# Mutating a minibinder against a DUF3305 domain-containing protein

The target is a DUF3305 domain-containing protein, and the binder is a helical minibinder of 86 residues.

Target sequence: MSQLCKMGRARKRDEGAAMTADATMPVGIVIERRASDHPWQDATWAPVAVIPHAGPVDAPRLLVEDGTRTQFHVATLPLELFRGETEGYSLNLSQAEPVVYVVLRPDDEADSGLKAFLATVCPFEASSYVESGDEITQGVAMPDEVNAWLSQFVDTHHKEEPFKKRKNTKQRSEQSWTRPRGRFGQVGGE

Starting binder: GFMDRLKNVLESLRDLASDDEFDYFKKLFILAKLNYKLNGNPPDSKNAIKSMKIFRDKIRKYVGDEAAEALRQLQALIDEAERAAQ

The two are predicted to dock like this:
């Protein structure tokens, strides 16, 4: 079981010097302003793309403007890979359309009211931000260059672990006097 | 709701699966839930449907009445999601 899967919510608060990425790529974060379907509502903003190997930006850079929508490159973030998360990466790559997950947070100083906080290709890391409620988390199409890079990382580092075939001796030992089933409780609480 | 029904499928596997298998099924449930939420309403995203199909394919190896019921419930969810996507 991967470290990020068990530590997804806590990883962001405790990620300091203890975790170093095994690979990284700078990715530009593109958000889009869309007109609301309701004229009395404000326009909406959402991540729509990432740009592999993007350079830094000091301020939002206009990329696309048409009559109903406007797209900006607003930040360049490190897309980081960790050997402990290759199960999540493998599941992402097996999806019908692999994605890069982008997390935006409220930011009063940004014109959009949002700042780009995280880009990740691990669905379990992304899911921890969906549950927190104040962030916007979206999947965007994974660019081909990111797909190739991630696929090579997974091919290099991912070990497929077989399921255990039958009851193991640990289950017999857990019939002793101390037998909490913590995994049951955690699933039941979600 | 749709996610509650998927969670019920997961929980019905608790007595069929080893601890390691059940932990993996929890990961598949998390993936399906994420794709359902990110693709919004209705659950018509190709990724959301694919996530449920991966889950279904992983549980096909179990036998017995409980396994057959779990597969029927999951297939019904997949069929509903596919109809919403049309």
């Amino acid at each position: 079981m991967s470290q990020l899967c068990k530590m997804g919510r806590a990883r962001k608060r405790d990620e300091g010097a203890a975790m170093t990425a095994d690979a990284t790529m700078p990715v530009g974060i593109v958000i889009e302003r869309r007109a609301s379907d309701h004229p009395w509502q404000d326009a909406t903003w959402a991540p729509v793309a990432v740009i592999p190997h993007a350079g830094p930006v000091d301020a939002p850079r206009l990329l696309v403007e048409d009559g109903t929508r406007t797209q900006f490159h607003v930040a360049t973030l490190p897309l980081e890979l960790f050997r402990g998360e290759t199960e999540g990466y493998s599941l992402n790559l097996s999806q019908a359309e692999p994605v890069v997950y982008v997390v935006l947070r409220p930011d009063d100083e940004a014109d959009s009211g949002l700042k780009a906080f995280l880009a990740t290709v691990c669905p379990f890391e992304a899911s921890s931000y969906v549950e927190s409620g104040d962030e916007i988390t979206q999947g965007v199409a994974m660019p081909d260059e990111v797909n190739a890079w991630l696929s090579q990382f997974v091919d290099t580092h991912h070990k497929e672990e077989p399921f255990k075939k039958r009851k193991n001796t640990k289950q017999r030992s857990e019939q002793s006097w101390t037998r909490p089933r913590g995994r049951f409780g955690q699933v039941g609480g979600e | 709701g749709f996610m509650d029904r998927l969670k019920n499928v997961l929980e019905s596997l608790r007595d069929l699966a080893s601890d390691d298998e059940f932990d993996y099924f929890k990961k598949l449930f998390i993936l399906a839930k994420l794709n359902y939420k990110l693709n919004g309403n209705p659950p018509d995203s190709k990724n959301a449907i694919k996530s449920m199909k991966i889950f279904r394919d992983k549980i096909r190896k179990y036998v017995g009445d409980e396994a057959a019921e779990a597969l029927r419930q999951l297939q019904a969810l997949i069929d509903e999601a596919e109809r919403a996507a049309q």

The target site combines helical residues (including E87, L91, P123, F124 and V130), strand residues (including Y101 and T137) and a loop carrying Q95, A96 and E97. At the start, binder helix 2 lies across the largely hydrophobic part, while helix 3 meets the more polar loop. All structures and binding outcomes here are computed rather than measured.

## 1. E21D + F22Q

Relative to the starting design, E21D + F22Q is predicted to disfavor complex formation. In binder helix 2, E21 rests against target F163, a contact the shorter aspartate loses. Position 22 has no stable partner with either residue. The binder shifts and gains contacts with target L91 and Q95, apparently without compensating. Lost reach or aspartate's poor helix propensity could contribute, but neither mutation is tested alone. The starting design remains the current lead.

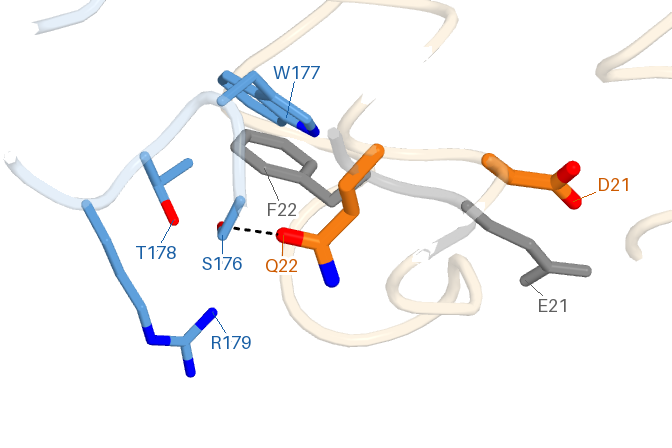
E21D + F22Q with target S176, W177, T178 and R179, showing old side chains in gray, new ones in orange and target residues in blue. Each close-up shows one of several predicted models, with close polar atoms joined by dashes; a bond that most other predictions lack is treated as absent in the text.

## 2. R14Q + Y24F

The predicted effect of R14Q + Y24F on binding, judged against the current lead, is an improvement. Binder position 14, in helix 1, has no lasting target contact before or after. In helix 2, Y24 lies against target E87 and F163, whereas F24 meets L91. Removing the hydroxyl plausibly suits this nonpolar neighbor, although R14Q may share the credit. As the pose moves, binder E11, K26 and L31 also reach target F184, L4 and Q95, respectively. Both mutations are carried forward.

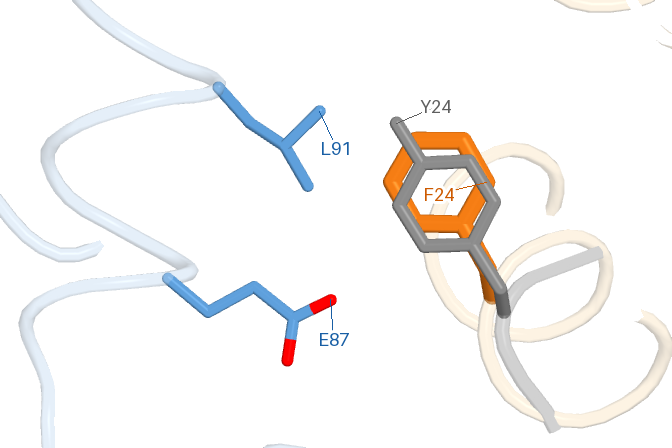
Y24F with target E87 and L91.

## 3. N47R

The expected effect of N47R on affinity is strongly detrimental. Binder N47, in helix 3, sits against target Q95 and E97 and hydrogen bonds to the backbone of A96 and E97. With arginine, the binder cannot be placed reliably, so its new contacts are unknown. Backbone hydrogen bonds demand precise spacing, which a short amide probably supplies better than a long, charged side chain. N47 stays.

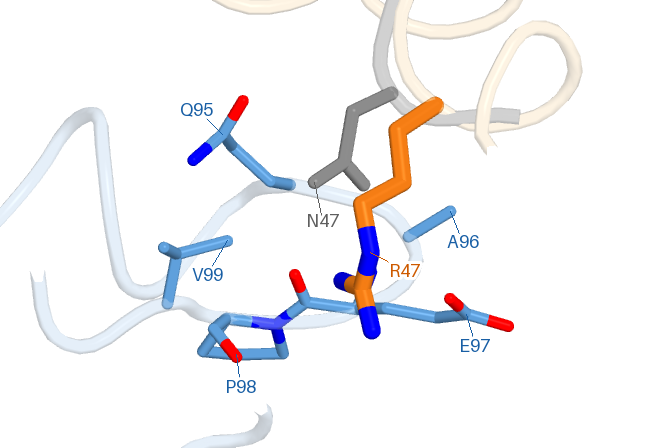
N47R overlaid on the current lead's pose, with target Q95 through V99.

## 4. S12P + F29L

Compared with the current lead, S12P + F29L is predicted to make complex formation less favorable. Binder F29 touches target L4 and V187, while L29 holds neither, and the contacts of binder E11 and K26 also disappear. Position 12 has no regular target partner, but proline lacks a backbone hydrogen bond donor and may disturb helix 1. Either mutation could be responsible, and both are dropped.

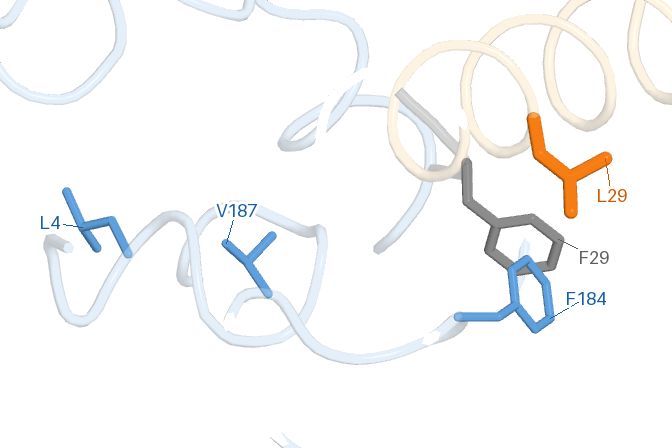
F29L with target L4, F184 and V187.

## 5. A48L

The modelled effect of A48L on binding is an improvement over the current lead. Neither residue at this helix 3 position consistently touches the target. The pose adjusts, bringing binder L34 against target A126 while binder E11 and K26 lose their contacts. Leucine might improve packing within the binder, but the contacts do not establish the cause. A48L is kept.

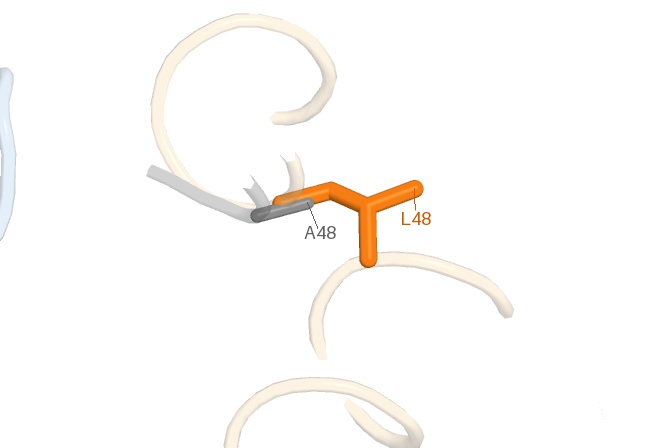
A48L, with no target residue near enough to draw.

## 6. D15E + K46R

Essentially no effect on affinity is expected from D15E + K46R. Binder position 15 only grazes the target, at T169 before and K167 after. In helix 3, R46 preserves the salt bridge that K46 makes with target E97 and adds some packing against it. Both mutations conserve charge, which may explain the tolerance. Neither is adopted.

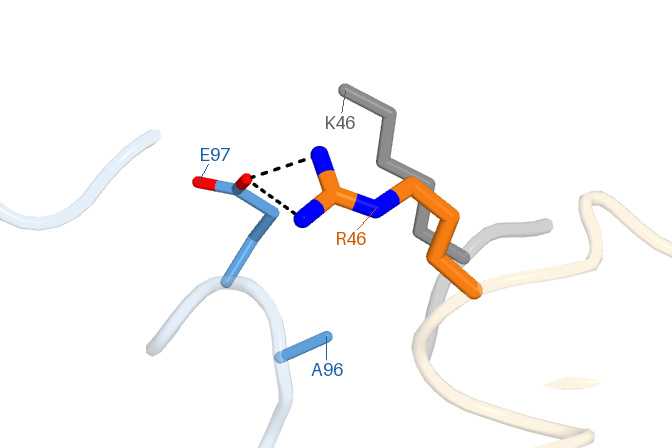
K46R with target A96 and E97.

## 7. F29Y

Relative to the current lead, F29Y is predicted to leave complex formation about the same. Binder F29 now has no persistent target contact, and the added hydroxyl finds none. Elsewhere, binder F24 gains target E87 while binder L31 loses target Q95, with no evident net benefit. F29 stays.

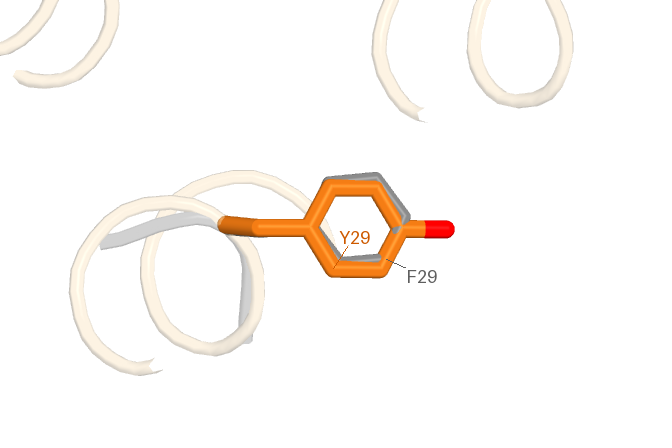
F29Y, with no target residue within drawing range.

## 8. D20E + L31F

The computed effect of D20E + L31F on binding is neutral. Binder D20 only brushes target F163, and E20 has no stable partner. In helix 2, F31 keeps leucine's contacts with target Q95 and P123 and adds L91, which binder L28 also reaches. However, binder F24 moves from target L91 to E87, and binder K50 loses its hydrogen bond to the backbone of target S94. The gains and losses may cancel, and the current lead stands.

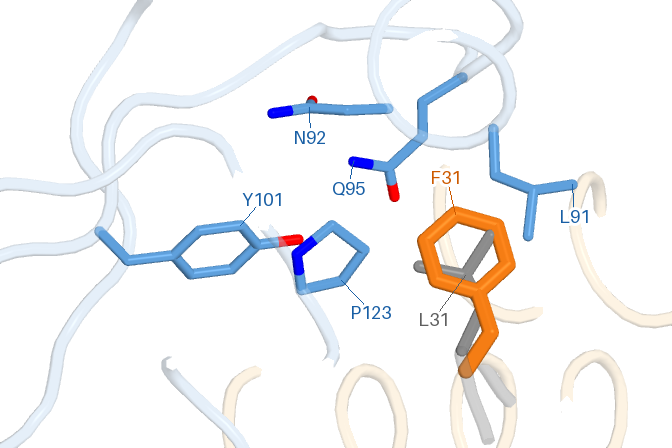
L31F with target L91, N92, Q95, Y101 and P123.

## 9. N35D

No appreciable change in affinity is expected from N35D. Binder N35, in helix 2, hydrogen bonds to target Q95, whereas aspartate lacks the amide donor and makes no lasting contact. The shifted pose adds packing of binder L31, L38 and K50 against target L91, Q138 and S94, respectively. The bond therefore seems either minor or replaceable. N35D is not retained.

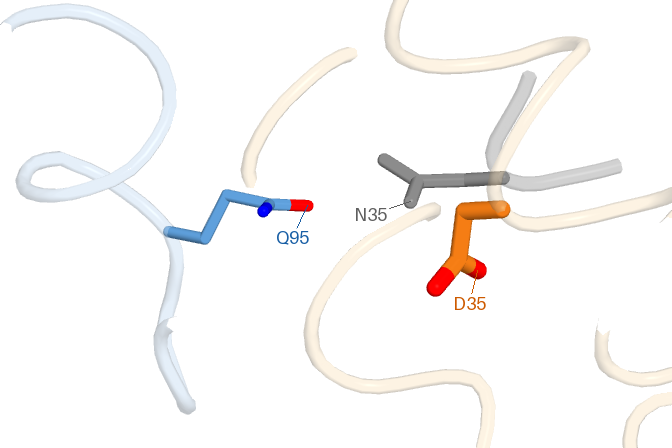
N35D with target Q95.

## 10. L38G

Against the current lead, L38G is predicted to disfavor complex formation strongly. Binder L38, in helix 2, rests on target Y101. Glycine has no side chain to cover that ring, and neighboring binder K37 also loses target V130. Lost hydrophobic packing is a likely cause, perhaps compounded by a more flexible helix. L38 stays.

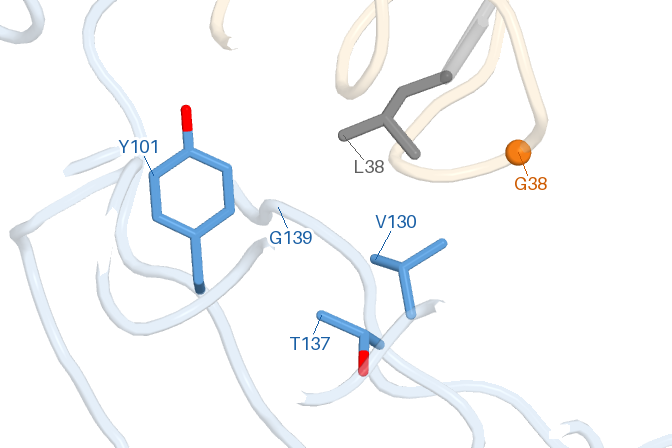
L38G with target Y101, V130, T137 and G139.

## 11. L31W + N41I

The predicted effect of L31W + N41I on binding is a large reduction. Binder W31 keeps target P123 but trades Q95 for L91, while loop position 41 engages the target in neither form. Binder F24, L34 and K50 lose their respective contacts with target L91, A126 and S94. Tryptophan may be too bulky where leucine and phenylalanine fit, although harm from N41I cannot be excluded. Both are discarded.

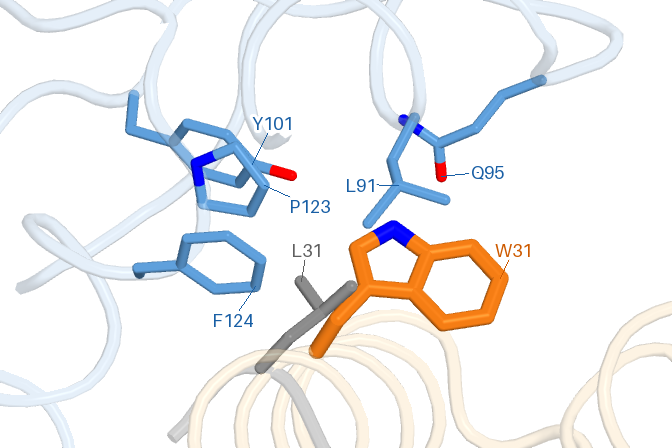
L31W with target L91, Q95, Y101, P123 and F124.

## 12. P42K

The expected effect of P42K on affinity is beneficial. Neither proline nor lysine at this binder loop position holds a target contact, so the contacts do not explain the gain. Altered loop flexibility or charge is a possibility. P42K joins the current lead.

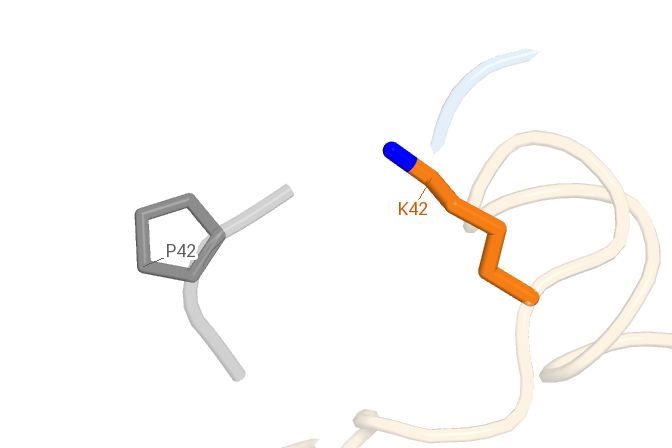
P42K, with no target residue close enough to show.

## 13. L34R

Relative to the current lead, L34R is predicted to make complex formation far less favorable. Binder L34, in helix 2, nestles among target Y101, P123, A126 and V130. The arginine variant yields no dependable model of the complex. Burying a long, charged side chain in this hydrophobic patch is probably costly. L34 stays.

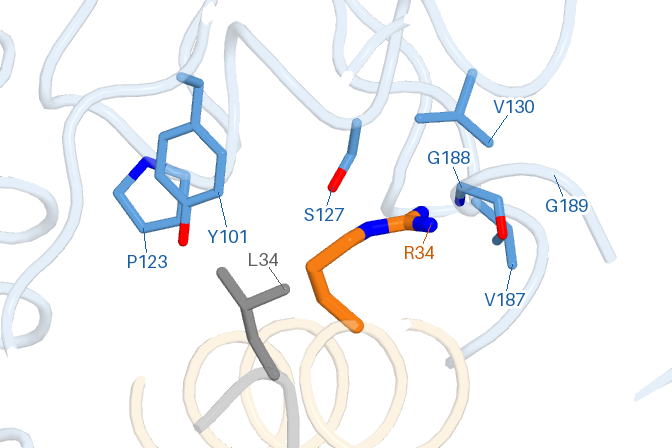
L34R with target residues including Y101, P123, S127 and V130.

## 14. I30Y

Judged against the current lead, the modelled effect of I30Y on binding is neutral. In helix 2, binder I30 contacts target F124, while Y30 reaches target M7 instead. Binder L34 also loses target A126. One hydrophobic contact may substitute for another, and the mutation is not carried forward.

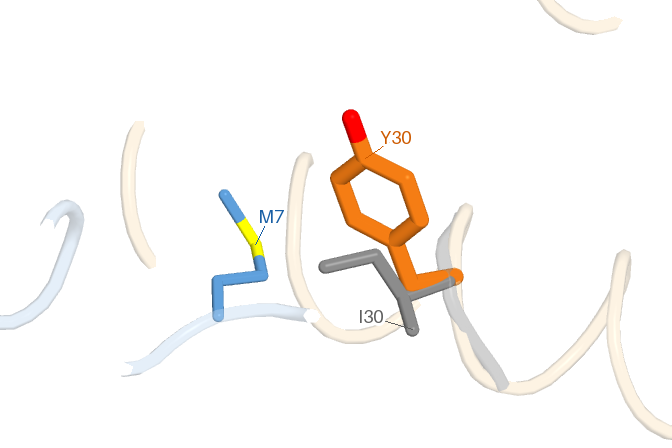
I30Y with target M7.

## 15. N47Y

N47Y is expected to be highly detrimental to affinity. Binder Y47 lies against target A96, E97 and V99 but loses asparagine's hydrogen bonds to Q95 and to the backbone of A96 and E97. Together with N47R, this suggests that the loop needs a compact hydrogen bonding partner, which bulk cannot replace. N47 is retained.

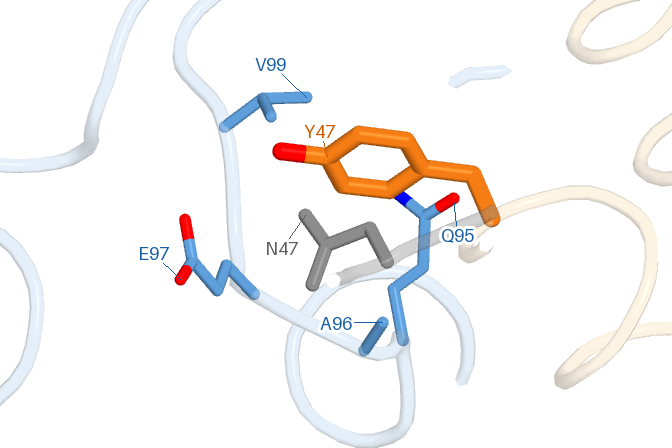
N47Y with target Q95, A96, E97 and V99.

## 16. L38K

Compared with the current lead, L38K is predicted to hinder complex formation severely. Binder L38 covers target Y101 and T137, and lysine settles on neither. Binder L34 also loses target V130, and the salt bridge from binder K37 to target E131 breaks. Lysine suits helices yet fares badly like glycine, so lost hydrophobic packing is the likelier shared cause. The current lead is unchanged.

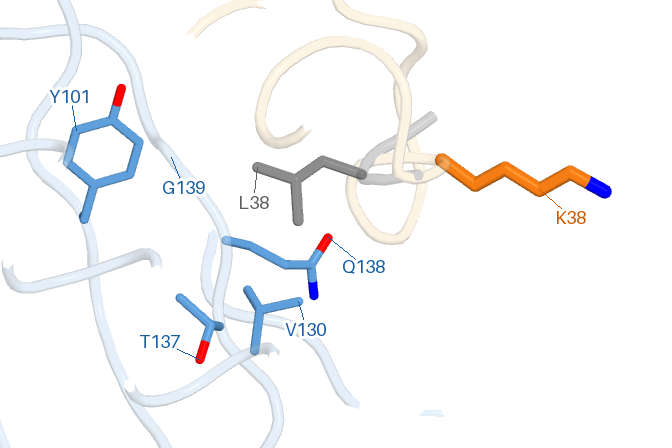
L38K with target Y101, V130, T137, Q138 and G139.

## Final design

The best design carries R14Q + Y24F + P42K + A48L. It is predicted to bind far better than the start, with a confidently modelled interface. Of the mutated residues, only F24 consistently touches the target.

Final sequence: GFMDRLKNVLESLQDLASDDEFDFFKKLFILAKLNYKLNGNKPDSKNLIKSMKIFRDKIRKYVGDEAAEALRQLQALIDEAERAAQ

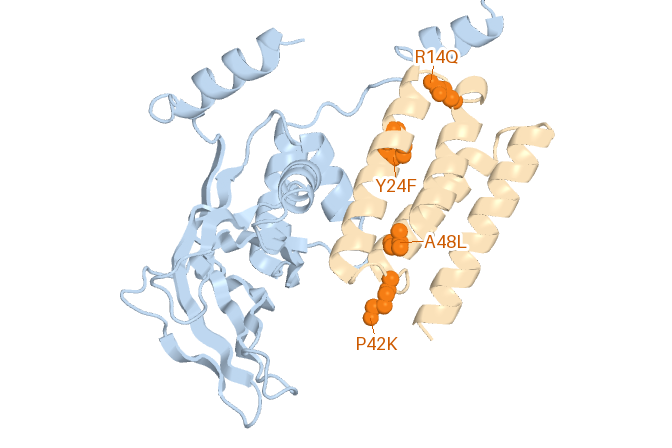
The final complex, with the target in pale blue, the binder in pale orange and the mutated side chains as orange spheres.

## What the target wants from a binder

The predictions favor an interface carried by binder positions 34, 38 and 47. Hydrophobic leucines at 34 and 38 cover the patch around target Y101, and a compact asparagine at 47 hydrogen bonds to the target's Q95–E97 loop.

Around these anchors, the favored binder has phenylalanine at 24 against target L91, a moderately sized hydrophobic residue at 31, and positive charges at 27, 37 and 46 facing target E87, E131 and E97. Of those charged positions, only 46 is varied here. Binder positions 30 and 35 tolerate the mutations tried, while K42 and L48 appear to help indirectly.

The predictions argue against positive charge at binder positions 34 and 38, glycine at 38 and large side chains at 47. Tryptophan at 31, proline at 12 and aspartate at 21 are also suspect, though each appears only alongside another mutation.